The target is a PadR family transcriptional regulator from Flavobacteriia.

Target sequence: MDLKENEKKELDKLKIGQLVRSMMTIILERDLISEIEIQNLLKKDYSKFNFNVIFPILKKVDKKIPLKDNLLINGNPRYYAKPIENRKTEYLLTNEWKEYNREDFMNWLKRKVSDL

Starting nanobody (VHH) sequence, numbered sequentially along the chain: EVQLVESGGRLVRTGGSLRLSCAASGYTSSNYVVGWFRQAPGKEREVVAAIRSKNGITWYADSVKGRFTISRDNAKNTVYLQMNSLKPEDTAVYYCARKPYERSGNYQEGSYDYWGQGTQVTVSS

All structures and binding effects described here are predicted by computation, and none is measured in the laboratory.

## Trial 1: Arg52Leu

With Arg52Leu in CDR2, predicted binding suffers greatly. Arg52 lies against target Phe49, hydrogen-bonds to its backbone and forms a salt bridge with target Asp104. The leucine variant cannot be placed reliably on the target. Leucine can supply neither polar interaction, which probably accounts for the loss. The starting sequence remains the working design.

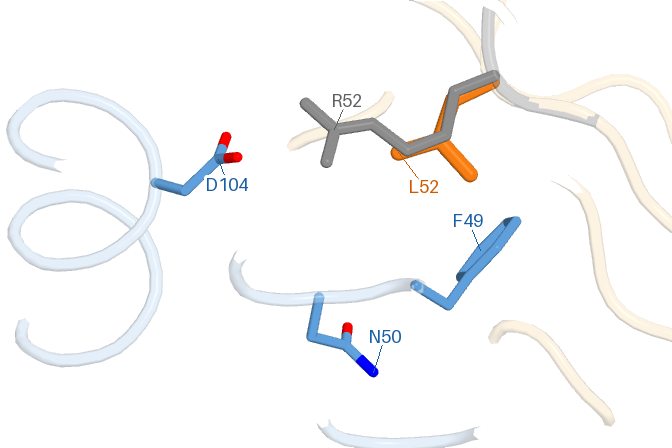
Arg52Leu laid onto the working design's pose, with the old side chain in gray, the new one in orange and target Phe49, Asn50 and Asp104 in blue. Each close-up shows one of several predicted models, with close polar atoms joined by dashes; the description keeps to bonds found in a majority of the models.

## Trial 2: Ile57Ser

The Ile57Ser mutant shows sharply diminished binding in the prediction. Ile57, in CDR2, rests against target Lys48, Phe49 and Asn52, whereas the serine variant has no dependable binding mode. A small hydroxyl side chain is probably a poor substitute for branched hydrocarbon beside the phenyl ring and the lysine's aliphatic stem.

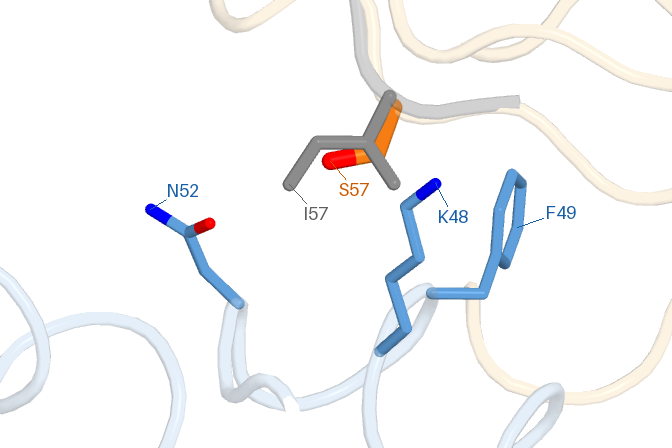
Ile57Ser laid onto the working design's pose, with target Lys48, Phe49 and Asn52.

## Trial 3: Ile57Asp

Ile57Asp is expected to impair binding severely. Aspartate could in principle pair with target Lys48, but no convincing complex emerges. Removing the isoleucine's nonpolar packing and placing a charge beside target Phe49 plausibly cost more than such a pair could return. Ile57 stays.

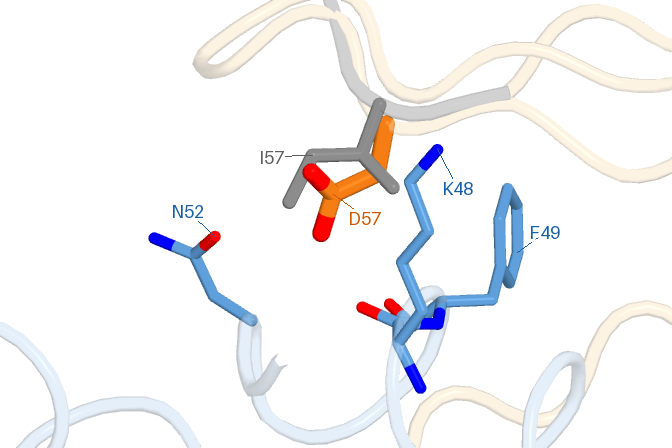
Ile57Asp superimposed on the working design's pose, beside target Lys48, Phe49 and Asn52.

## Trial 4: Asn106Arg

With Asn106Arg in CDR3, modelled binding suffers heavily. Asn106 contacts target Phe49 and hydrogen-bonds to target Asn50. The variant's placement is uncertain, but a long, charged side chain seems unlikely to reproduce the fit of the compact amide. The working design keeps asparagine.

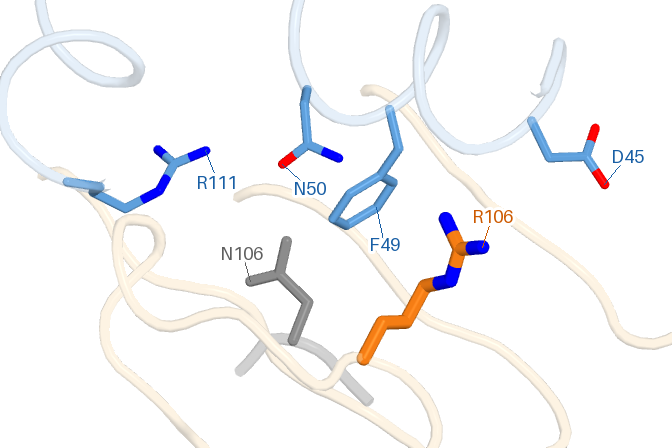
Asn106Arg with target Asp45, Phe49, Asn50 and Arg111.

## Trial 5: Tyr107Arg

In the Tyr107Arg mutant, computed binding is greatly diminished. This CDR3 tyrosine only grazes target Tyr46, Phe49 and Asn50, yet the arginine variant lacks a well-defined pose. Such light contacts do not explain the size of the loss, although a charge may suit this largely aromatic patch less than a ring does. The replacement is dropped.

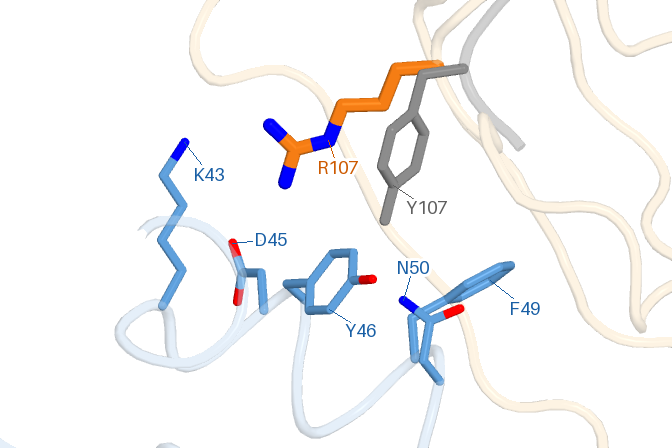
Tyr107Arg with target Lys43, Asp45, Tyr46, Phe49 and Asn50.

## Trial 6: Glu102Ala

Glu102Ala is predicted to impair binding. Glu102, in CDR3, makes only marginal contact with target Asn107 and Arg111, and the alanine variant is not positioned with confidence. Loss of a longer-range attraction to the arginine is possible, but the contacts do not settle the cause. Glu102 is retained.

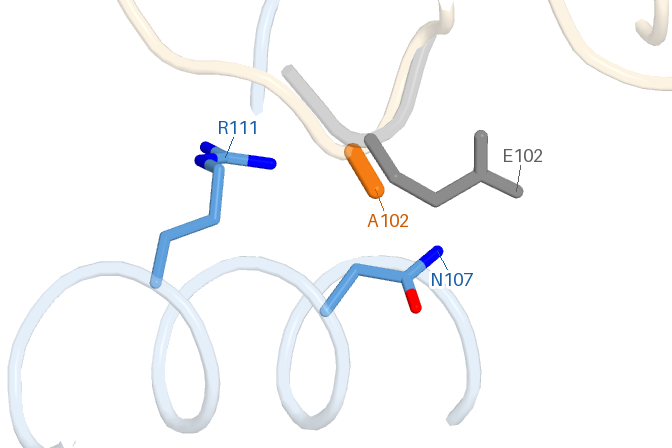
Glu102Ala with target Asn107 and Arg111.

## Trial 7: Tyr101Ser

With Tyr101Ser in CDR3, predicted binding falls steeply. Tyr101 hydrogen-bonds to target Asp104 and leans on target Asn107, while the serine variant yields no reliable complex. Serine keeps a hydroxyl but presumably lacks the reach and packing surface of an aromatic side chain. The working design is unchanged.

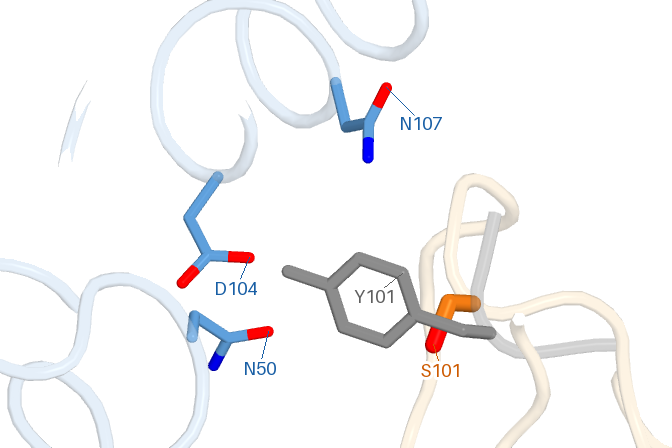
Tyr101Ser with target Asn50, Asp104 and Asn107.

## Trial 8: Tyr101Trp

The Tyr101Trp mutant shows enhanced binding in the model. The tyrosine's hydrogen bond to target Asp104 and its contact with target Asn107 give way to tryptophan packing against target Phe49 and Asn50. The broad indole ring thus joins the binder residues gathered around Phe49, and this packing appears to outweigh the lost hydrogen bond. Trp101 enters the working design.

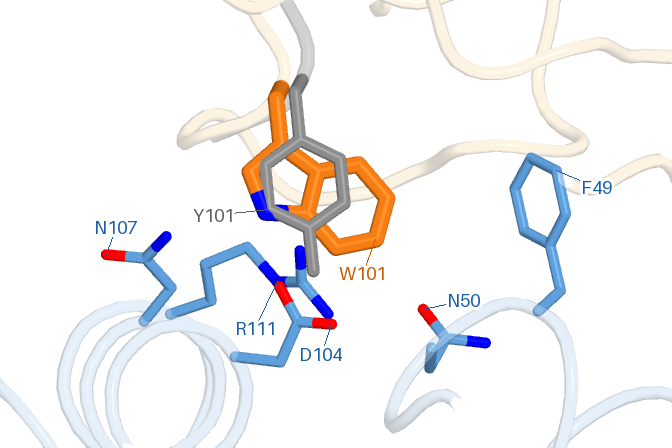
Tyr101Trp with target Phe49, Asn50, Asp104, Asn107 and Arg111.

## Trial 9: Thr58Gly

Thr58Gly is expected to make little difference to binding. Threonine and glycine alike only brush target Phe49 from this CDR2 position. Elsewhere, binder Val33 loses contact with target Phe49, and binder Trp59 with target Asp45, at no evident net cost. The working design keeps Thr58.

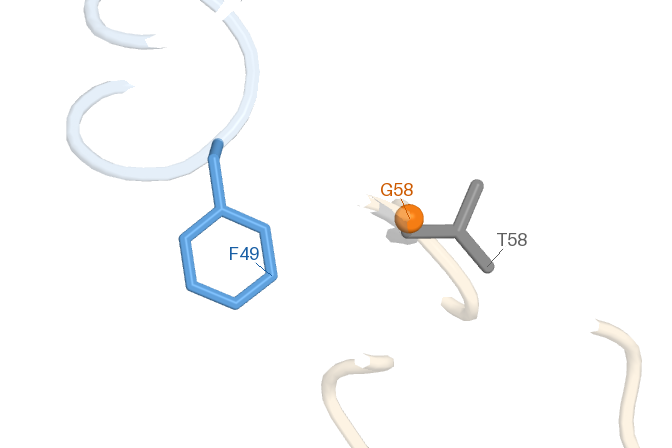
Thr58Gly with target Phe49.

## Trial 10: Tyr107Phe

With Tyr107Phe, computed binding improves. In the working design, which now carries Trp101, Tyr107 sits against target Tyr46 and hydrogen-bonds to target Asn50. Phenylalanine gives up that bond but packs against both Tyr46 and Phe49 of the target. A wholly nonpolar ring apparently fits this aromatic pair better than one bearing a hydroxyl. Phe107 is carried forward.

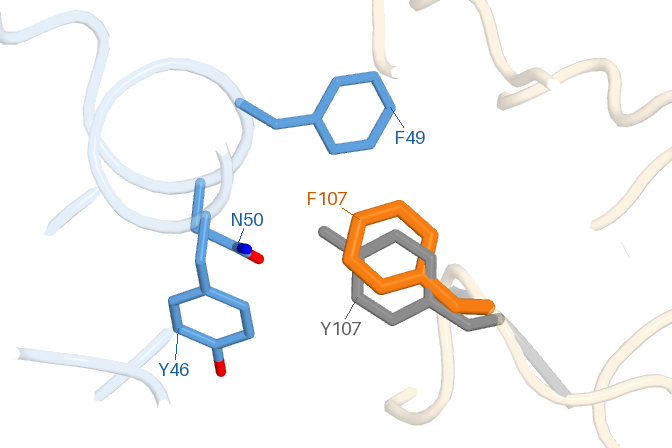
Tyr107Phe with target Tyr46, Phe49 and Asn50.

## Trial 11: Asn106Tyr

In the Asn106Tyr mutant, predicted binding is strongly diminished. Tyrosine touches target Phe49, Asn50 and Arg111 and hydrogen-bonds to Arg111, but the asparagine's hydrogen bond to Asn50 disappears. Target Arg111 also loses its backbone hydrogen bond with binder Trp101 and its packing with binder Ser104. The bulky ring seems to gain contacts at its neighbors' expense, and Asn106 stays.

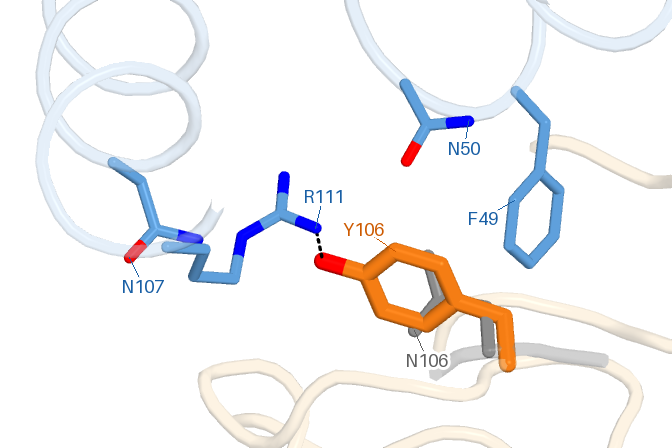
Asn106Tyr with target Phe49, Asn50, Asn107 and Arg111.

## Trial 12: Ile57Gln

Ile57Gln is predicted to weaken binding greatly. Where isoleucine packs against target Lys48, Phe49 and Asn52, glutamine gives no trustworthy arrangement. It is larger than serine and, unlike aspartate, neutral, so the shared drawback is probably the exchange of a branched nonpolar side chain for a polar one. Ile57 is retained.

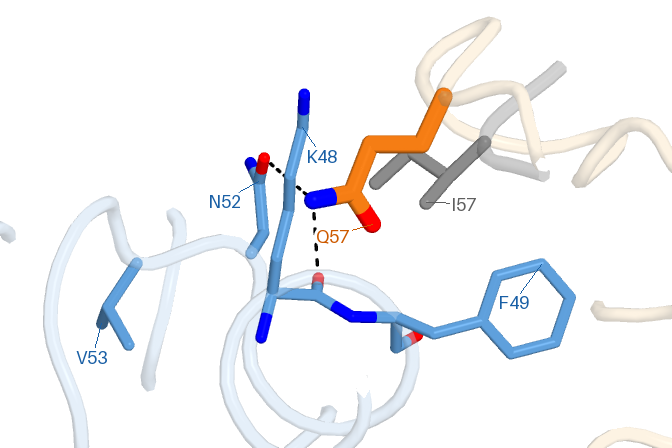
Ile57Gln with target Lys48, Phe49, Asn52 and Val53.

## Trial 13: Arg52Ser

With Arg52Ser, modelled binding suffers severely. The variant has no settled position on the target, and serine is probably too short to reproduce the arginine's contacts with target Phe49. Like leucine, it also lacks the charge to pair with target Asp104. The working design keeps Arg52.

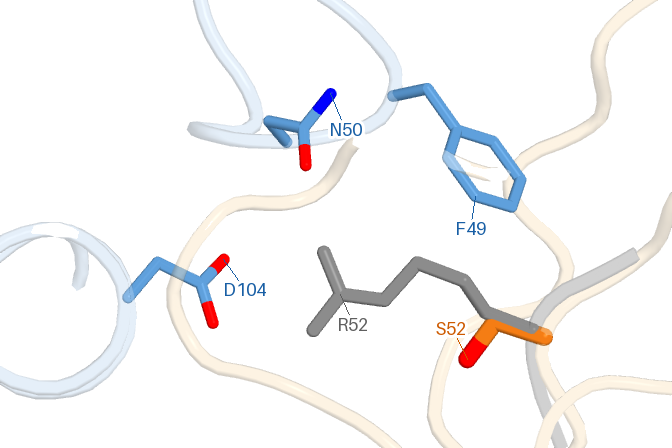
Arg52Ser laid onto the working design's pose, with target Phe49, Asn50 and Asp104.

## Trial 14: Trp59Met

The Trp59Met mutant shows diminished binding in the prediction. Trp59, in CDR2, lies against target Asp45 and Phe49. Methionine reaches both, as well as target Tyr46, and binder Asp62 no longer sits near the like-charged Asp45. However, binder Phe107 loses its packing with target Tyr46 and Phe49. The rigid indole may support this aromatic cluster in a way that a flexible chain cannot. Trp59 stays.

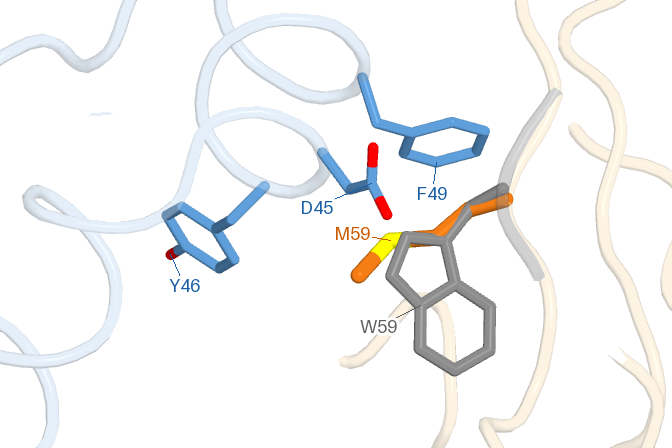
Trp59Met with target Asp45, Tyr46 and Phe49.

## Trial 15: Thr58Ser

Thr58Ser is expected to leave binding essentially unchanged. Either residue makes only glancing contact with target Phe49. Together with the glycine result, this suggests that the side chain contributes little to the interface. The replacement is not carried forward.

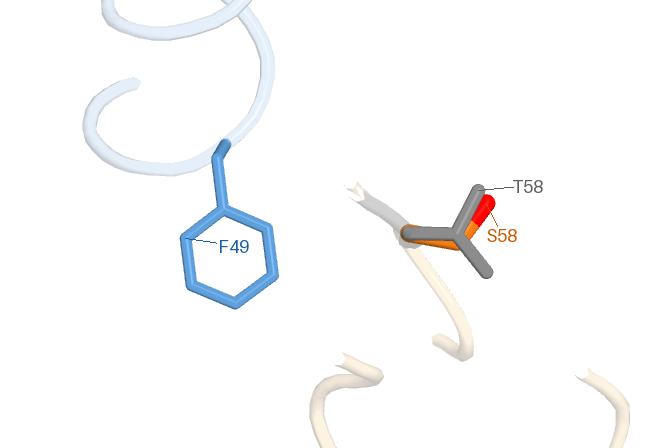
Thr58Ser with target Phe49.

## Trial 16: Ser104Asp

With Ser104Asp in CDR3, predicted binding improves. Ser104 rests against target Arg111. The binder's new aspartate keeps that contact and adds packing and a salt bridge with target Lys112. Charge complementarity with these adjacent basic residues on a target helix is the likely reason for the gain. The replacement joins the working design.

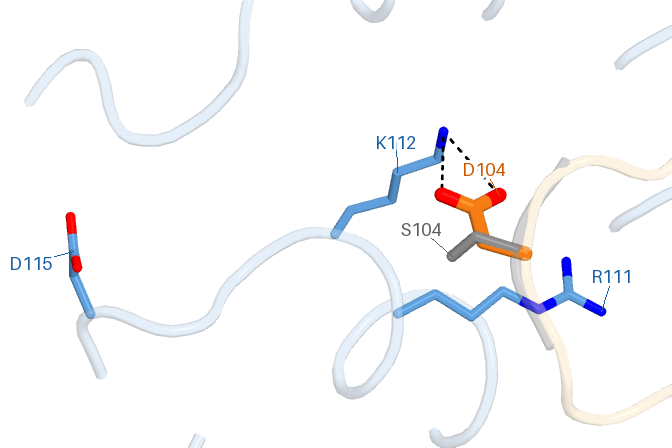
Ser104Asp with target Arg111, Lys112 and Asp115.

## Final design

The best design overall carries Tyr101Trp, Ser104Asp and Tyr107Phe, all in CDR3. It is predicted to bind far better than the starting nanobody, and its interface is modelled with confidence.

Final sequence: EVQLVESGGRLVRTGGSLRLSCAASGYTSSNYVVGWFRQAPGKEREVVAAIRSKNGITWYADSVKGRFTISRDNAKNTVYLQMNSLKPEDTAVYYCARKPWERDGNFQEGSYDYWGQGTQVTVSS

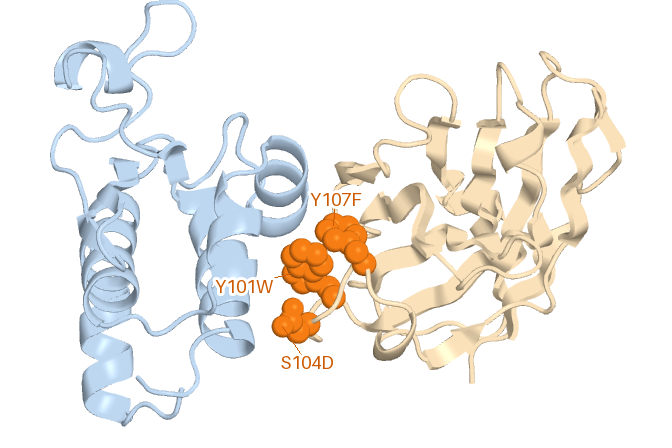
The whole final complex, with the target in pale blue, the binder in pale orange and the side chains from Tyr101Trp, Ser104Asp and Tyr107Phe as orange spheres.

## What the predictions favor

The predictions favor a binder that surrounds target Phe49, here with Val33, Ala50, Arg52, Ile57, Trp59, Trp101, Asn106 and Phe107. Among the side chains tried, they prefer a branched hydrophobic residue at binder position 57, tryptophan at 59 and 101, and phenylalanine at 107, which also meets target Tyr46.

The favored polar residues have specific partners. Binder Arg52 links the backbone of target Phe49 with target Asp104, the compact amide of binder Asn106 bonds to target Asn50, and an acid at binder position 104 pairs with target Lys112. Binder Lys54 and framework Lys65 form salt bridges with target Glu103 and Asp45, respectively, although these positions, like 33 and 50, are untested.

The predictions disfavor polar residues at binder position 57, bulky ones at 106, removal of the charge at 52 or 102, and loss of the aromatic ring at 59, 101 or 107. Position 58 tolerates smaller residues without benefit. Added contacts at one position are best avoided when they come with the loss of neighboring ones, as in Asn106Tyr and Trp59Met.